# Editing a nanobody against Buchnera PheA

The target is the bifunctional chorismate mutase/prephenate dehydratase (PheA) of Buchnera aphidicola subsp. Baizongia pistaciae.

Target sequence: MTLKNALLAFRNAINILDKNLINLLAKRKQLSLNIAHTKVKNNYPVRDIEREQMLLKNLTILGEKHFLNKKYIESLFSIILEDSVLTQKKWIKKYNLNKYKLEKISFLGSFGSYSHLAAQKYAKKHSKILTDKIYKNFSDVITSVEQQQSTYAILPIENQSSGLIIEVYKLLQKTPLFIIGNIYIHANHCLLAKKYTPILKIQKIYSHIQPFKQCSKFISLFPNWKLSNTTSTSEAIQHVAKENDNTIAALGNESYGELNKLEVIAKNISNKRNNITQFIILAQKKTYITNKKTHLKTIILISKKNENCEKIIRNILHKNKITLLKLKYYVTSKVLLEKIFFIEIENIYCIKHILKQFTIEIKCIKILGCF

Starting nanobody, numbered sequentially: QVQLVESGGGVVQPGRSLRLSCAASGFTFDDRSMGWYRQAPGKQRELVASIRSEGDTTDYAFSVKGRFTISRDNSKNTMYLQMNSLKPEDTAVYYCARGYSYSDEDWFDVWGQGTQVTVSS

Modelled complex:
Amino acid sequence: MTLKNALLAFRNAINILDKNLINLLAKRKQLSLNIAHTKVKNNYPVRDIEREQMLLKNLTILGEKHFLNKKYIESLFSIILEDSVLTQKKWIKKYNLNKYKLEKISFLGSFGSYSHLAAQKYAKKHSKILTDKIYKNFSDVITSVEQQQSTYAILPIENQSSGLIIEVYKLLQKTPLFIIGNIYIHANHCLLAKKYTPILKIQKIYSHIQPFKQCSKFISLFPNWKLSNTTSTSEAIQHVAKENDNTIAALGNESYGELNKLEVIAKNISNKRNNITQFIILAQKKTYITNKKTHLKTIILISKKNENCEKIIRNILHKNKITLLKLKYYVTSKVLLEKIFFIEIENIYCIKHILKQFTIEIKCIKILGCF
Amino acid sequence: QVQLVESGGGVVQPGRSLRLSCAASGFTFDDRSMGWYRQAPGKQRELVASIRSEGDTTDYAFSVKGRFTISRDNSKNTMYLQMNSLKPEDTAVYYCARGYSYSDEDWFDVWGQGTQVTVSS
């Protein structure tokens, strides 16, 4: 009995370790897919023999520090590296074949706008190839997905400097579409100019009002600069890139500057570091079900005229030990003190039970999505 | 039909004031950000000021901050630009615009005909 109990304990410990090993291999595989995304964008080859040899060398040294046989580590990681190369090749082949599949993502903006960057980040994160469709207003963006002209819509809902984007929240009340994810974009303002432009030769800066405001401390270091407002940071970058002039620069995002072959003259020039815009992705219900993955959040709309609604929400969540991740509202009538709530909660095993409790006590609830 | 009609322009001496108005029709005014742009002869159109749909967030170009005040009256579907301490460099055609203003970007899709402001001694 004692020997049998010791053996069972060791086998259980091994099972726990094996689960951890599988989790780490899965994470490594996802990074390989992210690498494939980068390689396609920059036309890099999949196989990098020099890097692979250096990696194996470093891993055998690390393994020997932990009393692991050199040949064992070489064999193990050779298998892992070959799987990584195969995974990247399969993804690139699928990417090339999917060039003819026209899944589309709709947004308000322009090429190089933060909405465009958010769309690119979403596509990369989910290993998707998407065709951009640009619209002039948020309603048309949403309608394009409702009418199945596009698969996805991406819209901003909050900016740390500007607050809630109420116009989008109003549309979320009306649309049958589901939120299937989110993307966060940092406003990473950089001073951008043509290659070989000395900062001291710069005389005129182009940008939107907001980057000038957000970088005012840095700009004050150069009191002779003339500031020219544009309709967007993208327009400013395009203007500087088009002109053959080493006395002009733009304030805008680094990624779009690099796409237009501009050089970053200065980074981290914002007065505050944390100007983040949150974007949401909307899709049809059928697309939402098809793209189901491990869900970490549930987003719920509560559209009820009830001053006690916040207390009821918090009480239900507390009684069920559910973490409230975010609570936002906007006022629909100041006279009647009417509010519409958007809440994010941690996803749990028995969400249907919690929704029944909300429905019984509040009666006007809409699930916007899980992701 | 969406329309934006500017008014209140004119000729004034330096240091004086003008108030521009923009009457909006054909859309839900309360759901849109609004802005004032100006264009001097031979120059590119530039943003002067913007105001969000709730009226609580305003932004101004550096050249006008402290002198100009943007406001809106959603009950009258009207946006205003109070221009104080006018300078000759404020001479331009001023345009009303409708759209969205958030983060570091404005997206204006409808424009008015413009109203002339001339500041000269």
């Amino acid at each position: 009995m004692t020997l049998k109990n010791a053996l069972l304990a060791f086998r259980n410990a091994i099972n726990i370790l094996d689960k951890n090993l599988i989790n780490l291999l899965a994470k490594r595989k996802q990074l390989s897919l992210n690498i494939a995304h980068t390689k396609v964008k920059n036309n890099y080859p999949v196989r990098d023999i020099e890097r692979e040899q250096m990696l194996l060398k470093n891993l055998t040294i690390l393994g020997e520090k932990h009393f692991l046989n050199k040949k064992y580590i070489e064999s193990l990681f050779s298998i892992i590296l070959e799987d990584s190369v195969l995974t990247q090749k399969k993804w690139i082949k699928k990417y090339n074949l999917n060039k003819y599949k026209l899944e589309k993502i709709s947004f308000l903006g322009s090429f190089g706008s933060y909405s465009h960057l958010a769309a690119q980040k979403y596509a990369k994160k989910h290993s998707k190839i998407l065709t951009d469709k640009i619209y002039k207003n948020f309603s048309d963006v949403i309608t394009s997905v409702e009418q199945q002209q596009s698969t996805y819509a991406i819209l901003p809902i909050e900016n740390q400097s500007s607050g809630l984007i109420i116009e989008v929240y109003k549309l979320l009340q009306k649309t049958p579409l589901f939120i299937i994810g989110n993307i966060y974009i940092h406003a990473n303002h950089c001073l951008l100019a043509k290659k070989y432009t000395p900062i001291l030769k710069i005389q005129k800066i182009y940008s939107h009002i907001q980057p000038f405001k957000q970088c005012s401390k840095f700009i004050s270091l150069f009191p002779n600069w003339k500031l020219s407002n544009t309709t967007s940071t993208s327009e400013a970058i395009q203007h500087v890139a088009k002109e053959n002039d080493n006395t002009i620069a733009a304030l805008g995002n680094e990624s779009y500057g690099e796409l237009n072959k501009l050089e970053v003259i200065a980074k981290n020039i914002s007065n505050k570091r944390n100007n983040i815009t949150q974007f949401i992705i909307l899709a049809q219900k059928k697309t939402y079900i098809t793209n189901k993955k491990t869900h970490l959040k549930t987003i719920i709309l509560i559209s009820k005229k009830n001053e006690n609604c916040e207390k009821i929400i918090r009480n239900i969540l507390h009684k069920n030990k559910i973490t409230l991740l975010k609570l936002k509202y906007y006022v629909t009538s100041k006279v009647l003190l009417e509010k519409i709530f958007f809440i994010e909660i941690e996803n749990i095993y028995c969400i249907k039970h919690i929704l029944k409790q909300f429905t019984i006590e509040i009666k006007c609830i809409k699930i916007l999505g899980c992701f | 039909q969406v329309q934006l009609v500017e008014s209140g322009g004119g000729v004034v001496q330096p240091g004086r004031s003008l108030r521009l108005s923009c009457a909006a029709s054909g859309f839900t005014f309360d759901d849109r950000s609004m802005g004032w742009y100006r264009q001097a002869p031979g120059k590119q159109r530039e943003l002067v000021a913007s105001i969000r749909s709730e009226g609580d967030t305003t932004d101004y170009a550096f050249s006008v901050k402290g002198r100009f005040t943007i406001s809106r009256d959603n009950s009258k579907n009207t946006m205003y630009l109070q221009m104080n301490s006018l300078k000759p460099e404020d001479t331009a055609v001023y345009y009303c615009a409708r759209g969205y203003s958030y983060s570091d970007e404005d997206w204006f899709d409808v424009w008015g005909q413009g109203t002339q402001v001339t500041v000269s001694s």

All structures and outcomes described here come from computational modelling of the interface, and none is measured.

## Round 1: D31E and D104K

Binder residue D31, in CDR1, forms a salt bridge with target K170. In CDR3, D104 lies against target Y114 and P211 and hydrogen-bonds to H189, H208 and Q214. If D31E and D104K are engineered into this binder, the target is predicted to find it a far looser partner.

No reliable pose emerges. D104K is the likelier cause, since it reverses a charge amid several hydrogen bonds, but the edits are not tested separately. The starting design remains the template, the best design so far.

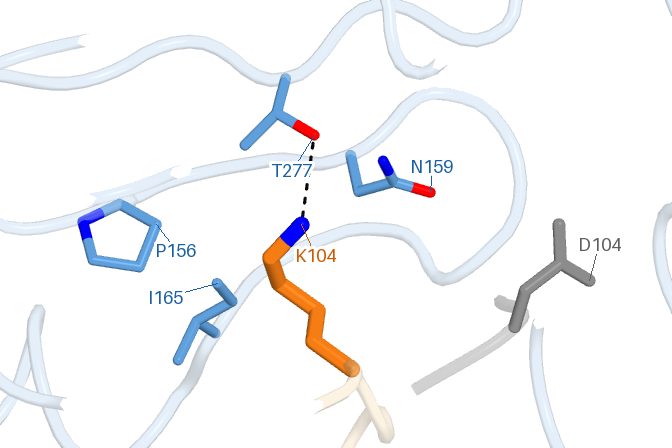
D104K near target P156, N159, I165 and T277, with the old side chain gray, the new one orange and target residues blue. These views use one predicted model apiece and draw its polar contacts as dashes; some don't hold up in repeat predictions, and the text doesn't count them.

## Round 2: T57S and S103Y

T57, in CDR2, grazes target S162, while the binder's S103 hydrogen-bonds to target N159 and T277. In the presence of T57S and S103Y, predicted binding appears diminished.

The binder cannot be placed with confidence. A tyrosine ring may be too large for the space that serine occupies, although T57S could contribute. Neither edit is kept.

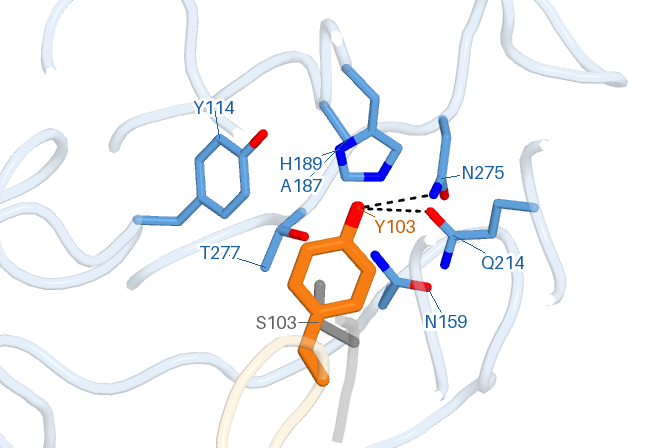
S103Y among target Y114, N159, H189 and T277.

## Round 3: R32Q and T57L

The binder's R32 only brushes target N137 and E167, as T57 does target S162. With R32Q and T57L, the variant is expected to bind about as well as the template.

L57 rests against target S162, and Q32 stays at the fringe of target E167. The binder's D31 switches its salt bridge from target K170 to K174. Gains and losses seem to cancel, and the template stands.

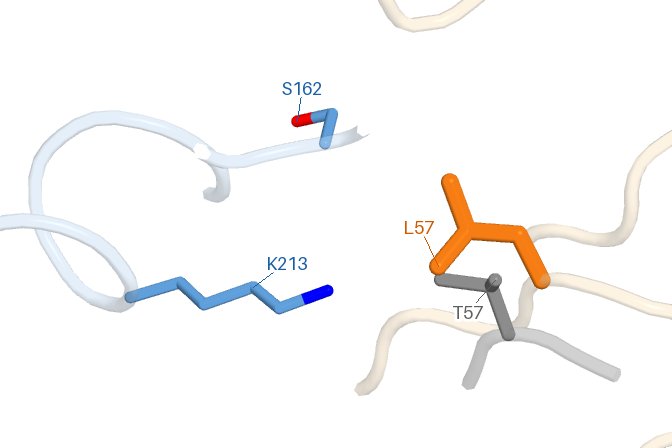
T57L with target S162 and K213.

## Round 4: T57F and Y102W

T57 has little contact with target S162, whereas the binder's Y102 lies against target F138, P156 and I165 and hydrogen-bonds to S115. For T57F with Y102W, computed binding improves relative to the template.

F57 now leans on target S162. W102 keeps the three hydrophobic neighbours but gives up the hydrogen bond. The larger rings plausibly bury more surface, though neither can claim the credit alone. Both edits enter the template.

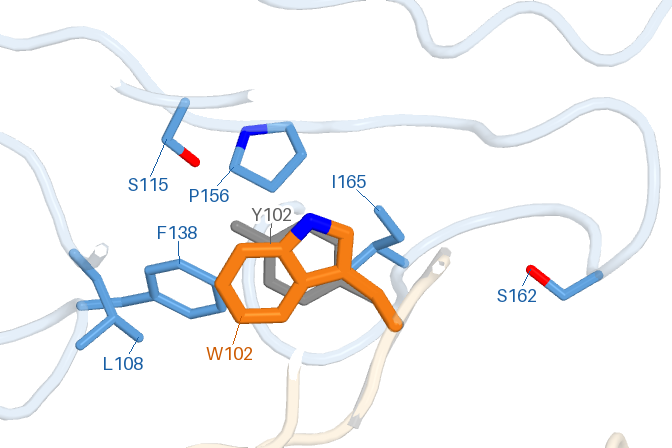
Y102W among target S115, F138, P156 and I165.

## Round 5: R32H

The template's R32 still makes only glancing contact with target N137 and E167. The R32H variant's predicted affinity probably sinks below that of the template.

H32 scarcely reaches target E167, and the binder shifts, losing the salt bridges from D31 to target K170 and from D59 to target K213. Those losses may matter, but the local contacts do not explain the shift. R32 stays.

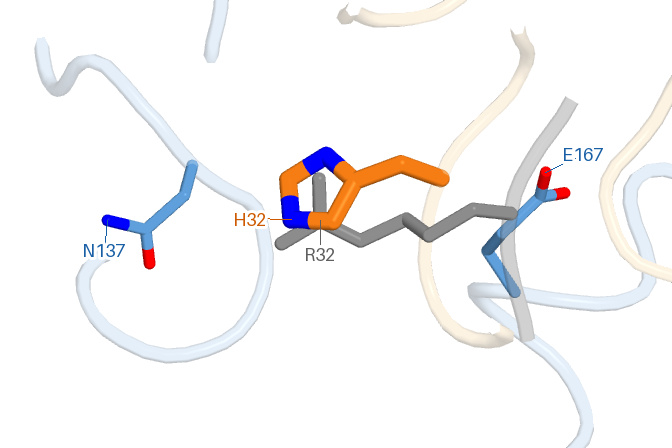
R32H beside target N137 and E167.

## Round 6: E105N

In the current template, CDR3 residue E105 rests against target S232. Judged by the prediction, E105N is a large loss for binding.

The variant has no dependable pose. Because the edit comes alone, the effect belongs to position 105, where glutamate's reach, its charge or both may help seat the loop. E105 is retained.

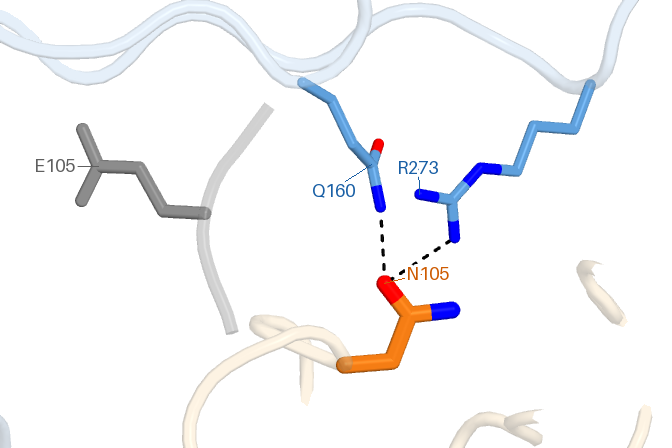
E105N with target Q160 and R273.

## Round 7: F57T and Y100H

The binder's F57 contacts target S162, and its Y100 nestles among target L108, N137, F138 and E167. If F57T and Y100H are built into the template, a much looser complex is expected.

The model settles on no clear arrangement. Histidine, smaller and more polar, may suit this partly hydrophobic patch poorly, but the ring at position 57 disappears at the same time. The template is unchanged.

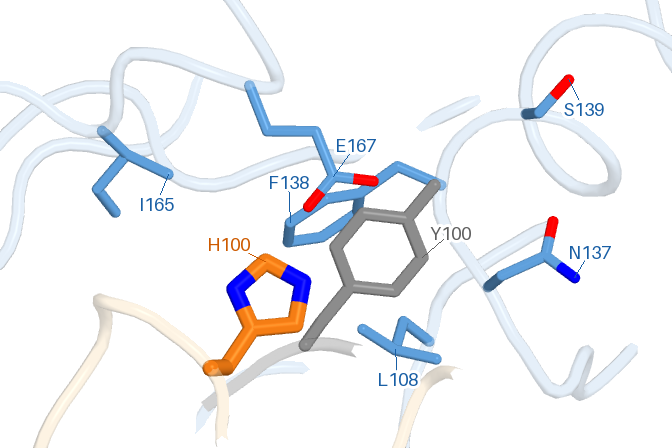
Y100H among target L108, N137, F138 and E167.

## Round 8: R32Y

Binder residue R32 sits at the edge of the interface, just reaching target N137 and E167. In the presence of R32Y, modelled binding appears enhanced.

Y32 itself only skims target E167, so its direct contacts do not explain the gain. Elsewhere, the binder's E54 meets target K170 and its D56 meets target I166, while D31 loses its bridge to target K170. The benefit may be indirect, through the seating of CDR2. R32Y joins the template.

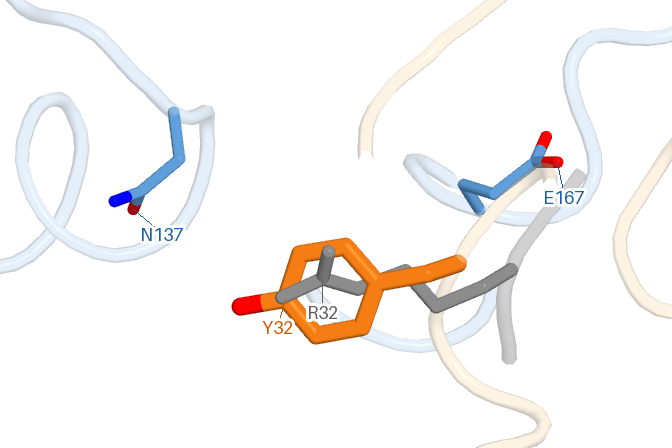
R32Y beside target N137 and E167.

## Round 9: Y100K and S103N

The binder's Y100 covers the patch around target L108 and hydrogen-bonds to the backbone of target F138. Its S103 hydrogen-bonds to target N159. The variant with Y100K and S103N is predicted to bind far worse.

No trustworthy pose results. Lysine would bring a charge beside hydrophobic residues, and asparagine may crowd the space that serine fills. Either could be responsible, and both are dropped.

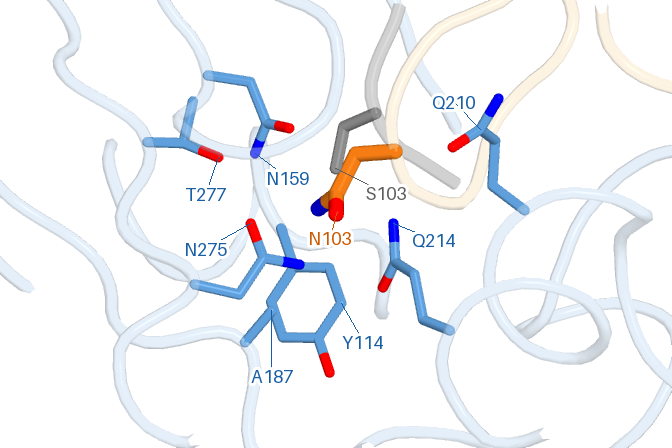
S103N among target Y114, N159, Q214 and T277.

## Round 10: D30W and E105Y

The backbone of binder D30 hydrogen-bonds to target K170. E105 now lies along target S113 and Y114, bonding to the latter's backbone. For D30W with E105Y, computed binding deteriorates sharply relative to the template.

W30 preserves its backbone bond. Y105 takes different target partners, including L108, S115 and S232, while binder E54 and D56 lose their packing on target K170 and I166. Together with round 6, this suggests that removing the glutamate is the main cost. Neither edit is carried forward.

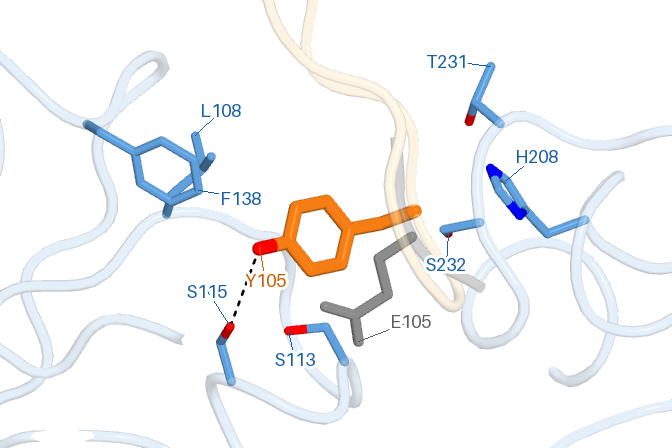
E105Y among target L108, S113, S115, H208 and S232.

## Round 11: S103G and D106Y

In CDR3, S103 touches and hydrogen-bonds to target N159, and D106 does the same with target H208. With S103G and D106Y, predicted affinity rises above that of the template.

G103 bonds through its backbone to target S162, and Y106 merely grazes target Q210. Farther away, binder R52 gains a salt bridge and S53 a hydrogen bond, both with target E167, and framework N74 bonds to target S333. Glycine's small size and flexibility may let the binder settle differently, though its share cannot be separated from that of D106Y. Both enter the template.

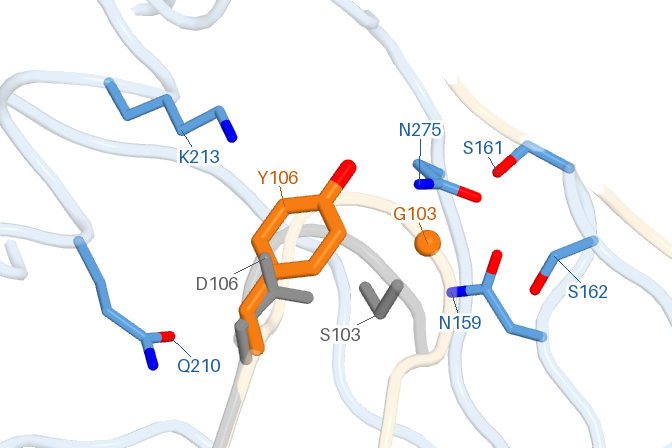
S103G and D106Y with target N159, S162 and Q210.

## Round 12: G103E and Y106D

The binder's G103 holds target S162 by a backbone hydrogen bond, while Y106 hardly meets target Q210. By the model's account, G103E with Y106D is a heavy loss for binding.

E103 reaches target Y114 and T277, and D106 regains its bond to target H208. However, the binder moves, and its R52 and S53 lose their recently gained bonds to target E167. Since earlier templates tolerate D106, the bulk or charge of E103 is the likelier cause. The template stands.

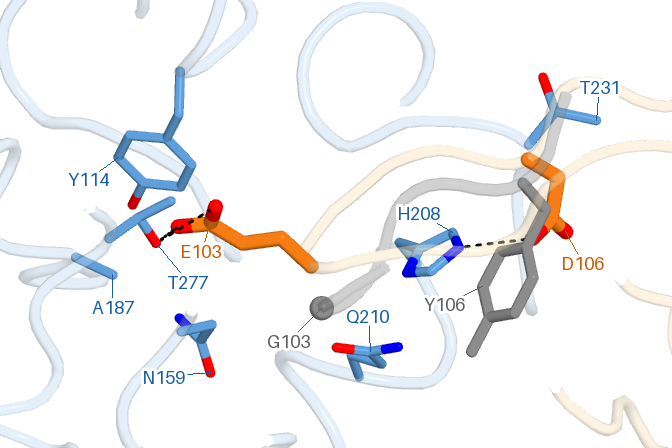
G103E and Y106D with target Y114, H208, Q210 and T277.

## Round 13: F57S and Y100T

The binder's F57 leans on target S162, and its Y100 spans target L108, N137, F138 and E167. If F57S and Y100T are introduced, the target is predicted to find the binder a slightly looser partner.

S57 makes no lasting contact, and T100 retains only target F138. The pose shifts, breaking the bridge from R52 to target E167. The small penalty suggests that neither ring is indispensable, though the contacts do not explain why threonine at position 100 is better tolerated than histidine. Neither edit is adopted.

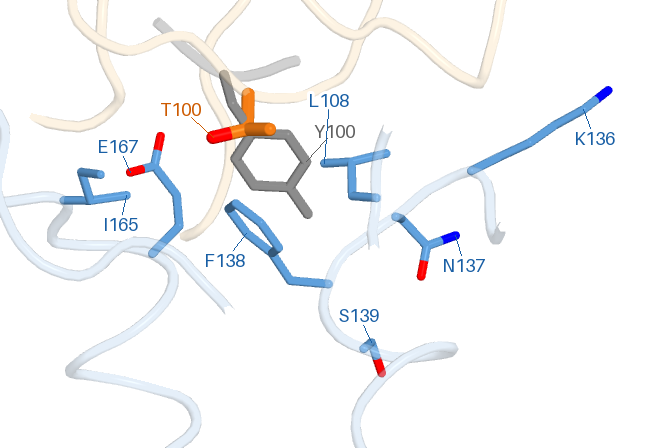
Y100T among target L108, N137, F138 and E167.

## Round 14: R52L and W107H

The binder's R52 hydrogen-bonds to the target backbone at S162 and L164 and pairs with E167. Its W107 covers target L108, G109, S110 and S113. In the presence of R52L and W107H, predicted binding appears greatly diminished.

L52 only brushes target S162, and H107 keeps just target L108 and G109. Leucine cannot supply arginine's polar bonds, and histidine covers less surface than tryptophan, so both may contribute. The template keeps R52 and W107.

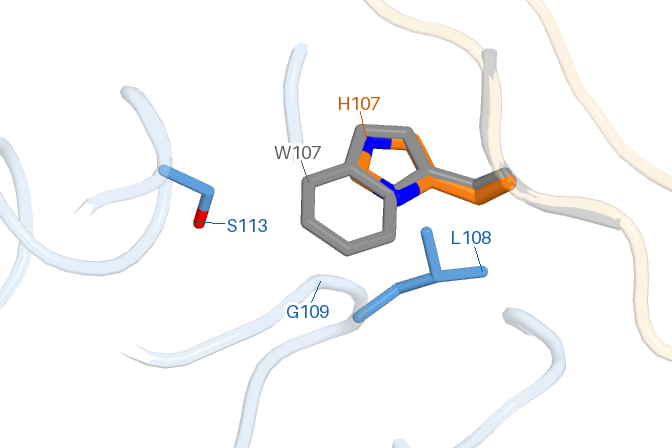
W107H with target L108, G109 and S113.

## The design with R32Y, T57F, Y102W, S103G and D106Y

The template from round 11 is the best overall. It has a confidently modelled interface and is predicted to bind far better than the starting design.

Final sequence: QVQLVESGGGVVQPGRSLRLSCAASGFTFDDYSMGWYRQAPGKQRELVASIRSEGDFTDYAFSVKGRFTISRDNSKNTMYLQMNSLKPEDTAVYYCARGYSWGDEYWFDVWGQGTQVTVSS

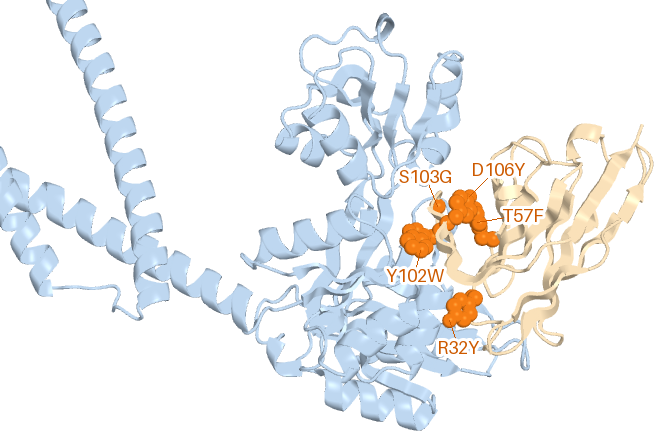
The final complex, with the target pale blue, the binder pale orange and side chains that differ from the start as orange spheres.

## What this target wants from a binder

The predictions favour an aromatic core in CDR3: Y100 against target L108 and F138, W102 against target F138, P156 and I165, and W107 over target L108 to S110. They also favour glutamate at binder position 105 and a small residue at 103, with glycine doing best in the company of Y106.

Around this core, the models favour complementary polar groups. Binder S33, R52 and S53 converge on target E167, while the acidic E54 and D31 pair with target K170 and K174. Tyrosine is preferred at position 32 despite its minimal contact, and F57 is favoured together with W102.

The predictions argue directly against E105N and, less certainly, R32H. Paired edits also caution against residues larger than serine at 103, lysine at 104, histidine or lysine at 100, tyrosine at 105, and replacing R52 and W107 together. New local contacts can come at the expense of others, so each edit is best judged across the whole interface.